Client: What is the starting design, and how does it sit?

The target is a DRBM domain-containing protein from Thanatephorus cucumeris, possibly a single domain: MVYKTTPGVRRKLHNRYLFHSIELTHPLAQFLSSPSMPSPYKFEDPSDKSYSAQLQECSERHKFVLEQRLITRPENGRDVHKFYFIIDGIPYTQHTATSTSTVKEAKNEAAGFIINSGILKKFTG

The binder is an antibody Fv, numbered sequentially along each chain: VH: EVQLVESGGGLVQPGRSLRLSCTTSGFTLSNSVMSWFRQAPGKGLEWVGFIRMNVRNGTAEYAAFVKGRFTISRDDSRSIAYLQMTSLKPEDTAVYYCSRFSSEPFSYDYWGQGTLVTVSS VL: DILMTQTPLSLSVTPGQPASISCKSSQSSLSGNVERLIYWYLQKPGQSPQLLIYENSNRFSGVPERFSGSGSGTDFTLKIRRVEAEDVGVYYCMQIFQPPYTFGQGTKVEIK

The predicted pose of the binder on its target:
Amino acid sequence: MVYKTTPGVRRKLHNRYLFHSIELTHPLAQFLSSPSMPSPYKFEDPSDKSYSAQLQECSERHKFVLEQRLITRPENGRDVHKFYFIIDGIPYTQHTATSTSTVKEAKNEAAGFIINSGILKKFTG
Amino acid sequence: EVQLVESGGGLVQPGRSLRLSCTTSGFTLSNSVMSWFRQAPGKGLEWVGFIRMNVRNGTAEYAAFVKGRFTISRDDSRSIAYLQMTSLKPEDTAVYYCSRFSSEPFSYDYWGQGTLVTVSS
Amino acid sequence: DILMTQTPLSLSVTPGQPASISCKSSQSSLSGNVERLIYWYLQKPGQSPQLLIYENSNRFSGVPERFSGSGSGTDFTLKIRRVEAEDVGVYYCMQIFQPPYTFGQGTKVEIK
């Protein structure tokens, strides 16, 4: 077991390099590419923690880049929101959520599709 | 201006290896997914594989025909993506193209000119 | 894997006349909420592919207005309102909504 201890630095920080402003979340994967891997994220009942919150936590734990795309257009006099995630630059439009109510609802639904699809196994080990 | 230039193609014998390079400029490679495509003479386009953004050692996915013989990699500091091909077969004879996936427009918008790989005894 | 089927495979058009190319994706096992992203490329003789239409219906920068894309679900169409001599080549549709990414077989467009 090899310890890399730097005097004066104690970092128990979660890797909070993800920006909640649009489009750009870049964990410092090179810095954290040492051989140890976190245990797979355990997803919970969405009534206890929303799908979108869980997906964000999963991305922070496993250091994948999570981005989102929103398309809003009028249909029949109402805004229709279409929302999907982009993981490490790959769009997952097969998991698009469509909502006539809110962007937040569309985001949470799209996160649920991602979580329940099993695709995150490629990113969590 | 966005440019992609493929190089490294040539004539090789079956069973040999070849590394193709995709030299890029006019954009930040580290922000892009890169795909390789190919086109056998007189045939249609075929996706070879992609490499994700350079996180967690830049994971890649491949078409089924690759069967572990090809490896996509990237060197973002030099703005180069690579296609390492091993165990080459005559069926791999094609012009090989690289292209970036752009978020604006949301597409594989620019392609290189291609490099010809001919696998023949 | 998603199969993309183009029809026709060859098209001979009188200059100034319209052309229409169909691209159909195989039945997805996914729900009806799937957003299918398909793309149209033109490969002119001796050239690499060039993007015409992205995300089903958006023209790429510099693409003439005579080109339009439409469609949803499994059925997509590229139309050229008035074919010009410079439009000859092979047209491909490509899907990127599900890896492995796949192309149609191509439609060769010629001027008669």

Consultant: The heavy chain gathers around the target's loop from Asp88 to Pro91. The light chain continues along Thr93 to Thr96 and forms salt bridges to the target's Arg69 and Lys82. All structures and outcomes here are a model's predictions, plausible but unmeasured.

Client: What about heavy phenylalanine 50 to leucine, with light asparagine 33 to tyrosine?

Consultant: The modelled interface deteriorates sharply, and no reliable pose emerges. Heavy Phe50 rests on the target's Ile90, while light Asn33 only grazes its Thr96. Either mutation could be responsible.

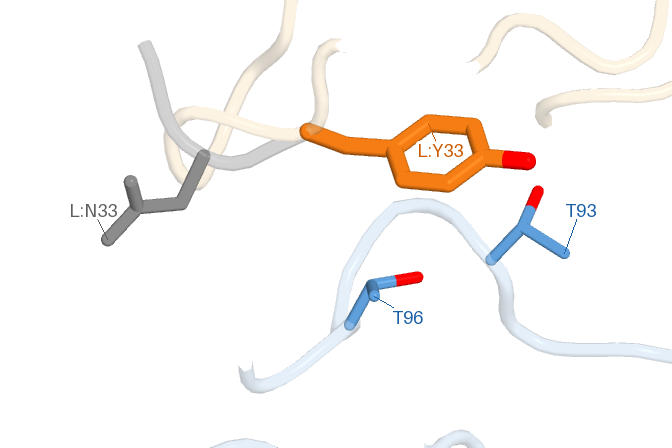
Light asparagine 33 to tyrosine, overlaid on the earlier pose near Thr93 and Thr96, with the old side chain gray, the new orange and the target blue. Only one of the repeated predictions is pictured each time, with dashes for its possible hydrogen bonds; a bond that most other predictions lack is treated as absent in the text.

Client: And heavy asparagine 57 to arginine, in CDR-H2?

Consultant: It is predicted to be neutral. The asparagine has no stable contact, and the arginine only brushes the target's Lys122. The pose shifts, and heavy Val55 and Arg56 lose their contacts with the target's Val65 and Phe123.

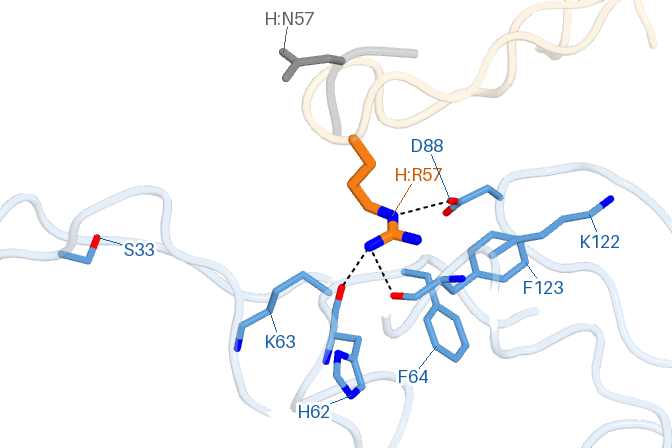
Heavy asparagine 57 to arginine, near target His62, Lys122 and Phe123.

Client: What does heavy methionine 53 to isoleucine do?

Consultant: This is expected to enhance affinity, and becomes the baseline. Isoleucine gives up the target's Gly89 but retains the packing on Val65 and Asp88, and the backbone hydrogen bond to Asp88. As the pose adjusts, light Phe97 gains a backbone hydrogen bond to the target's Thr93, while heavy Arg56 loses its bond to His62. The compact, less flexible side chain may seat the loop better.

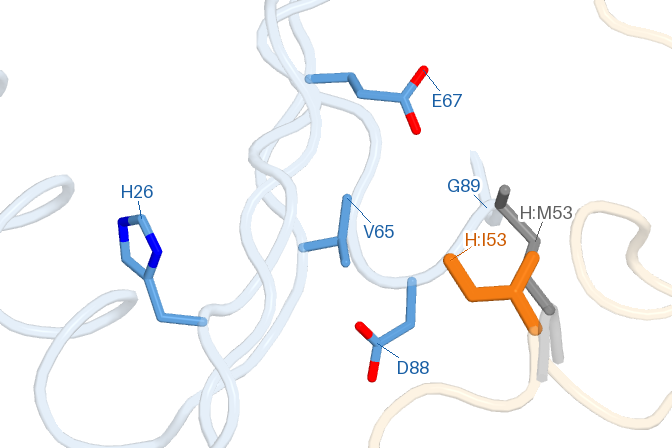
Heavy methionine 53 to isoleucine, beside target Val65, Asp88 and Gly89.

Client: How about heavy phenylalanine 50 to tryptophan?

Consultant: The modelled interaction gets weaker. Both rings lie against the target's Ile90, and heavy Arg52 even gains a hydrogen bond to the target's Ile87 backbone, so the contacts don't explain the loss.

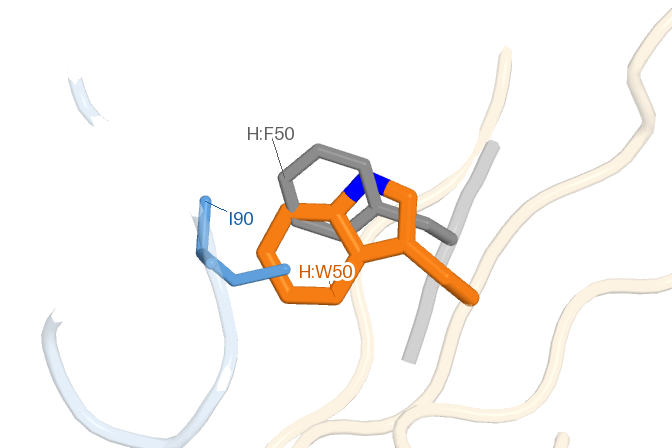
Heavy phenylalanine 50 to tryptophan, beside target Ile90.

Client: Take heavy isoleucine 53 to tyrosine, with light glutamate 55 to asparagine.

Consultant: That is predicted to be strongly deleterious, leaving no trustworthy pose. Tyrosine may crowd the target's Val65 and Asp88, and asparagine lacks the charge for glutamate's salt bridge to the target's Arg69. This round cannot separate the two.

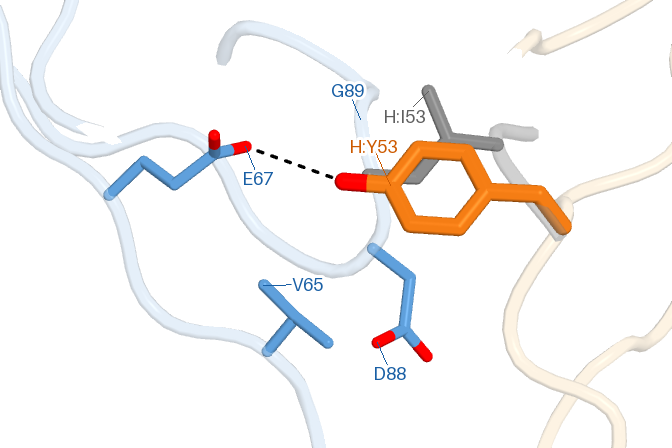
Heavy isoleucine 53 to tyrosine, near target Val65, Glu67 and Asp88.

Client: And light leucine 37 to phenylalanine, in CDR-L1?

Consultant: It is expected to reduce affinity greatly. The ring keeps leucine's contact with the target's Thr93 and adds Tyr84, but the pose moves. Light Glu35 loses salt bridges to the target's Arg73 and Lys82, and light Arg36 approaches the like-charged Arg73. The extra bulk probably pushes the loop out of place.

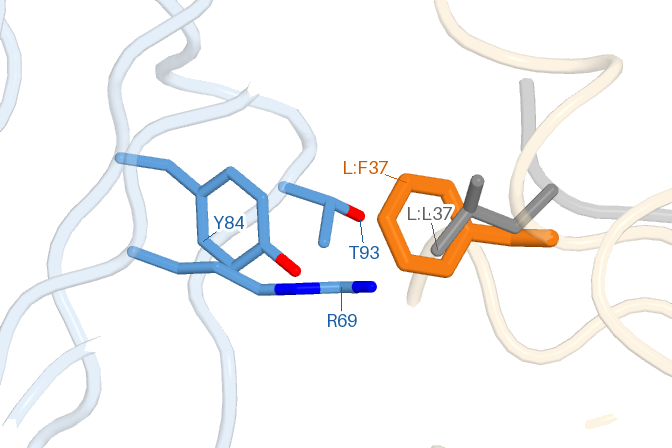
Light leucine 37 to phenylalanine, among target Arg69, Tyr84 and Thr93.

Client: What of heavy arginine 52 to phenylalanine, with light phenylalanine 97 to tryptophan?

Consultant: By the score, the pair is level with the baseline. Heavy Phe52 still covers the target's Asp88, Ile90 and Phe123, and avoids charge repulsion with Lys122, but forfeits a hydrogen bond to Tyr92. Light Trp97 loses the backbone bond to the target's Thr93. Gains and losses may cancel.

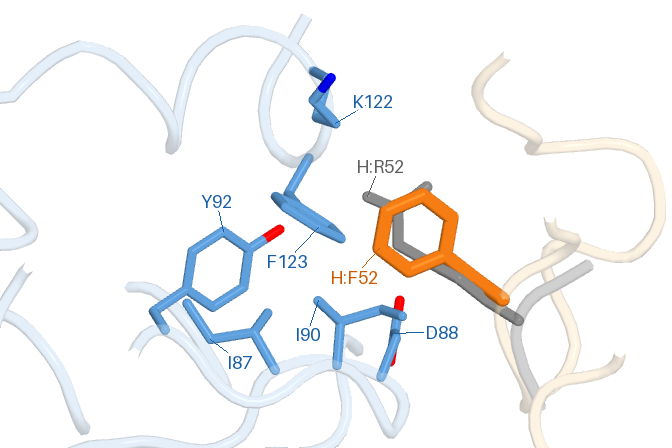
Heavy arginine 52 to phenylalanine, near target Ile90, Tyr92 and Lys122.

Client: How do light glycine 32 to phenylalanine and light asparagine 33 to threonine fare?

Consultant: Predicted affinity hardly changes. Position 32 makes no lasting contact either way, and position 33 loses a backbone hydrogen bond to the target's Thr96. The shifted pose also breaks light Glu35's bridge to the target's Lys82, while light Arg36 picks up Ile71. Why the losses cost so little is unclear.

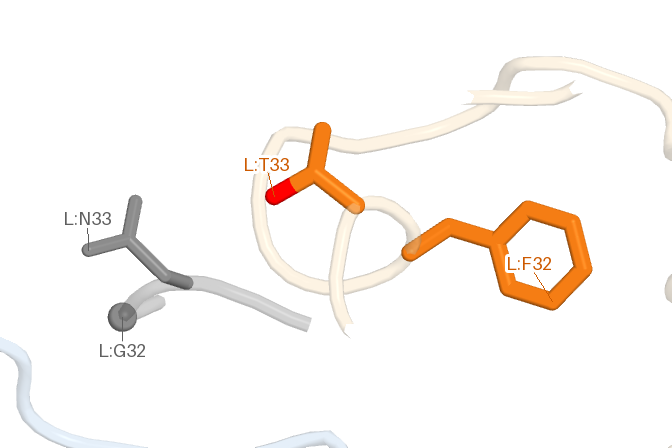
Light glycine 32 to phenylalanine and asparagine 33 to threonine, with the old binder overlaid on the new pose and no target residue near enough to draw.

Client: Consider heavy phenylalanine 106 to glycine, with light serine 31 to arginine.

Consultant: The modelled interface improves, and both mutations enter the baseline. Glycine gives up most of the ring's contact with the target's Arg69, Tyr84, Ile86 and Pro91, but the pose shifts and its CDR-H3 neighbors engage. Heavy Phe101 meets the target's Ile86, heavy Ser103 hydrogen-bonds to Glu67, and heavy Glu104 pairs with Arg69, although heavy Arg52 loses several contacts.

Light Ser31 only skims the target's Gln94, whereas the longer arginine hydrogen-bonds to His95 and leans on Phe113. Either the added room or the added reach could account for the gain.

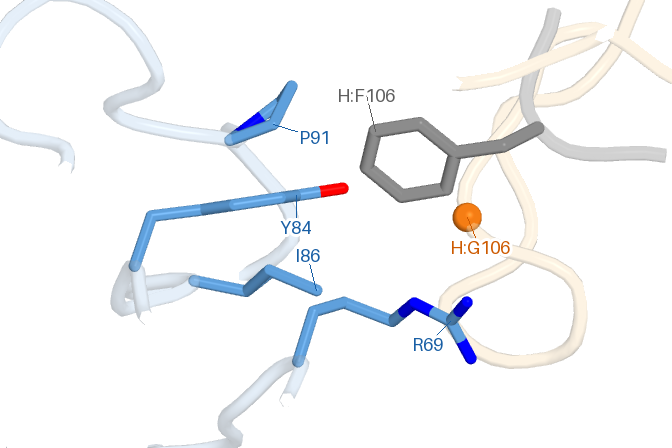
Heavy phenylalanine 106 to glycine, near target Arg69, Tyr84, Ile86 and Pro91.

Client: What happens with heavy valine 33 to serine, in CDR-H1?

Consultant: The modelled interaction gets stronger, so serine is carried forward. Like valine, it sits against the target's Gly89 and Ile90, and it adds a hydrogen bond to the Gly89 backbone. Heavy Arg52 also regains the target's Asp88 and Phe123. A smaller side chain may fit this loop more closely.

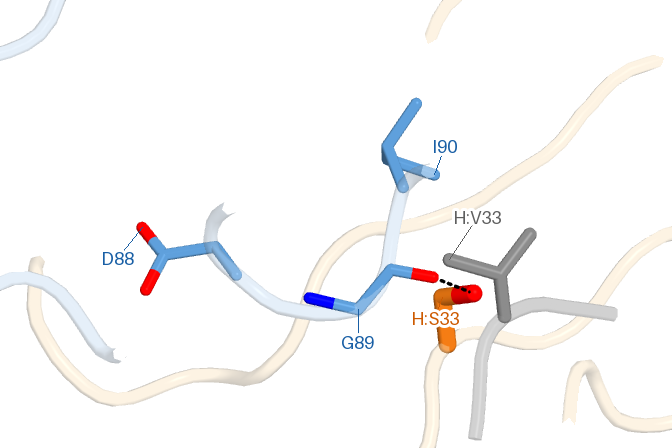
Heavy valine 33 to serine, beside target Asp88, Gly89 and Ile90.

Client: And heavy valine 55 to proline?

Consultant: No real change in affinity is expected. In this baseline neither residue touches the target consistently, which probably explains the tolerance.

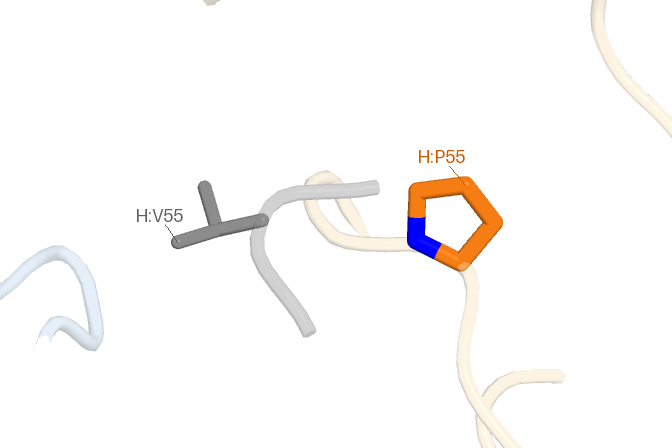
Heavy valine 55 to proline, with the old binder overlaid on the new pose and no target residue within drawing range.

Client: How about heavy serine 103 to threonine?

Consultant: The mutation is predicted to be neutral. Threonine preserves the hydrogen bond to the target's Glu67, adding packing on Ile86 and a backbone bond to Arg69. The hydroxyl that both residues share may be what matters.

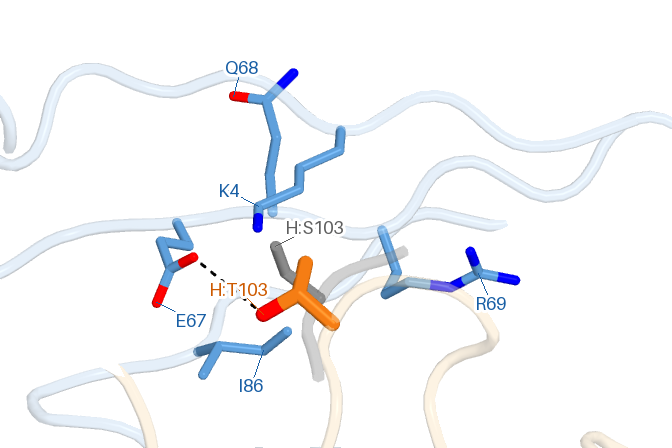
Heavy serine 103 to threonine, near target Glu67, Arg69 and Ile86.

Client: What does light leucine 30 to serine do?

Consultant: It is neither superior nor inferior by the score. Neither side chain holds onto the target. Elsewhere, heavy Arg56 gains a salt bridge to the target's Asp88, while heavy Arg52 and Ser103 lose some packing.

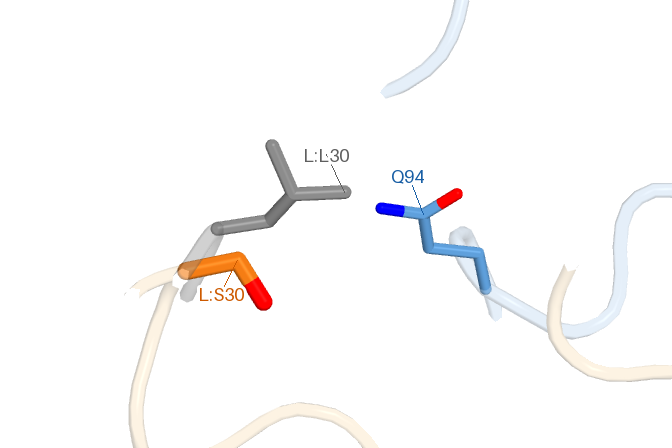
Light leucine 30 to serine, near target Gln94.

Client: And heavy serine 33 to alanine, with heavy asparagine 57 to arginine?

Consultant: The modelled interface holds steady, so the baseline stays. Alanine keeps the packing on the target's Gly89 and Ile90 but loses the hydrogen bond. Arginine, unlike asparagine, bonds to the target's His62 backbone and touches Phe64 and Phe123. It may be compensating, or small size may be enough at position 33.

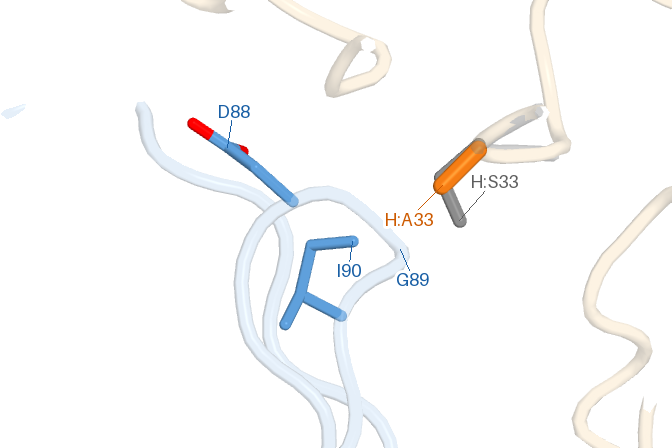
Heavy serine 33 to alanine, beside target Asp88, Gly89 and Ile90.

Client: Which design comes out best?

Consultant: The one with heavy Ser33, Ile53 and Gly106 and light Arg31. It is far superior to the start by the score, with a confidently predicted interface: VH: EVQLVESGGGLVQPGRSLRLSCTTSGFTLSNSSMSWFRQAPGKGLEWVGFIRINVRNGTAEYAAFVKGRFTISRDDSRSIAYLQMTSLKPEDTAVYYCSRFSSEPGSYDYWGQGTLVTVSS VL: DILMTQTPLSLSVTPGQPASISCKSSQSSLRGNVERLIYWYLQKPGQSPQLLIYENSNRFSGVPERFSGSGSGTDFTLKIRRVEAEDVGVYYCMQIFQPPYTFGQGTKVEIK

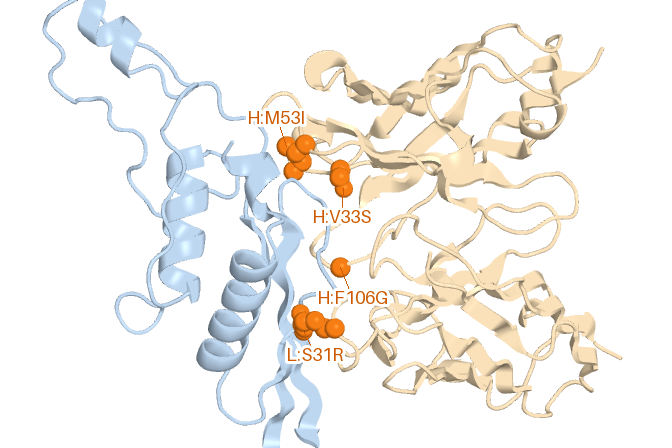
The final complex, with the target pale blue, the binder pale orange and the mutated side chains as orange spheres.

Client: So what does this target want from a binder?

Consultant: Around the target's loop from Asp88 to Pro91, the predictions favor a small residue at heavy 33, phenylalanine at heavy 50 and 101, and isoleucine at heavy 53. On the target's strands, they favor a hydroxyl at heavy 103 for Glu67, and acidic side chains at heavy 104 and light 55 for Arg69 and at light 35 for Lys82. Arginine at light 31, reaching the target's His95 and Phe113, is favored together with glycine at heavy 106.

They disfavor extra bulk at heavy 50 and especially at light 37, where leucine suits the target's Tyr84 and Thr93. Heavy Leu50 with light Tyr33, and heavy Tyr53 with light Asn55, are also pairings to avoid.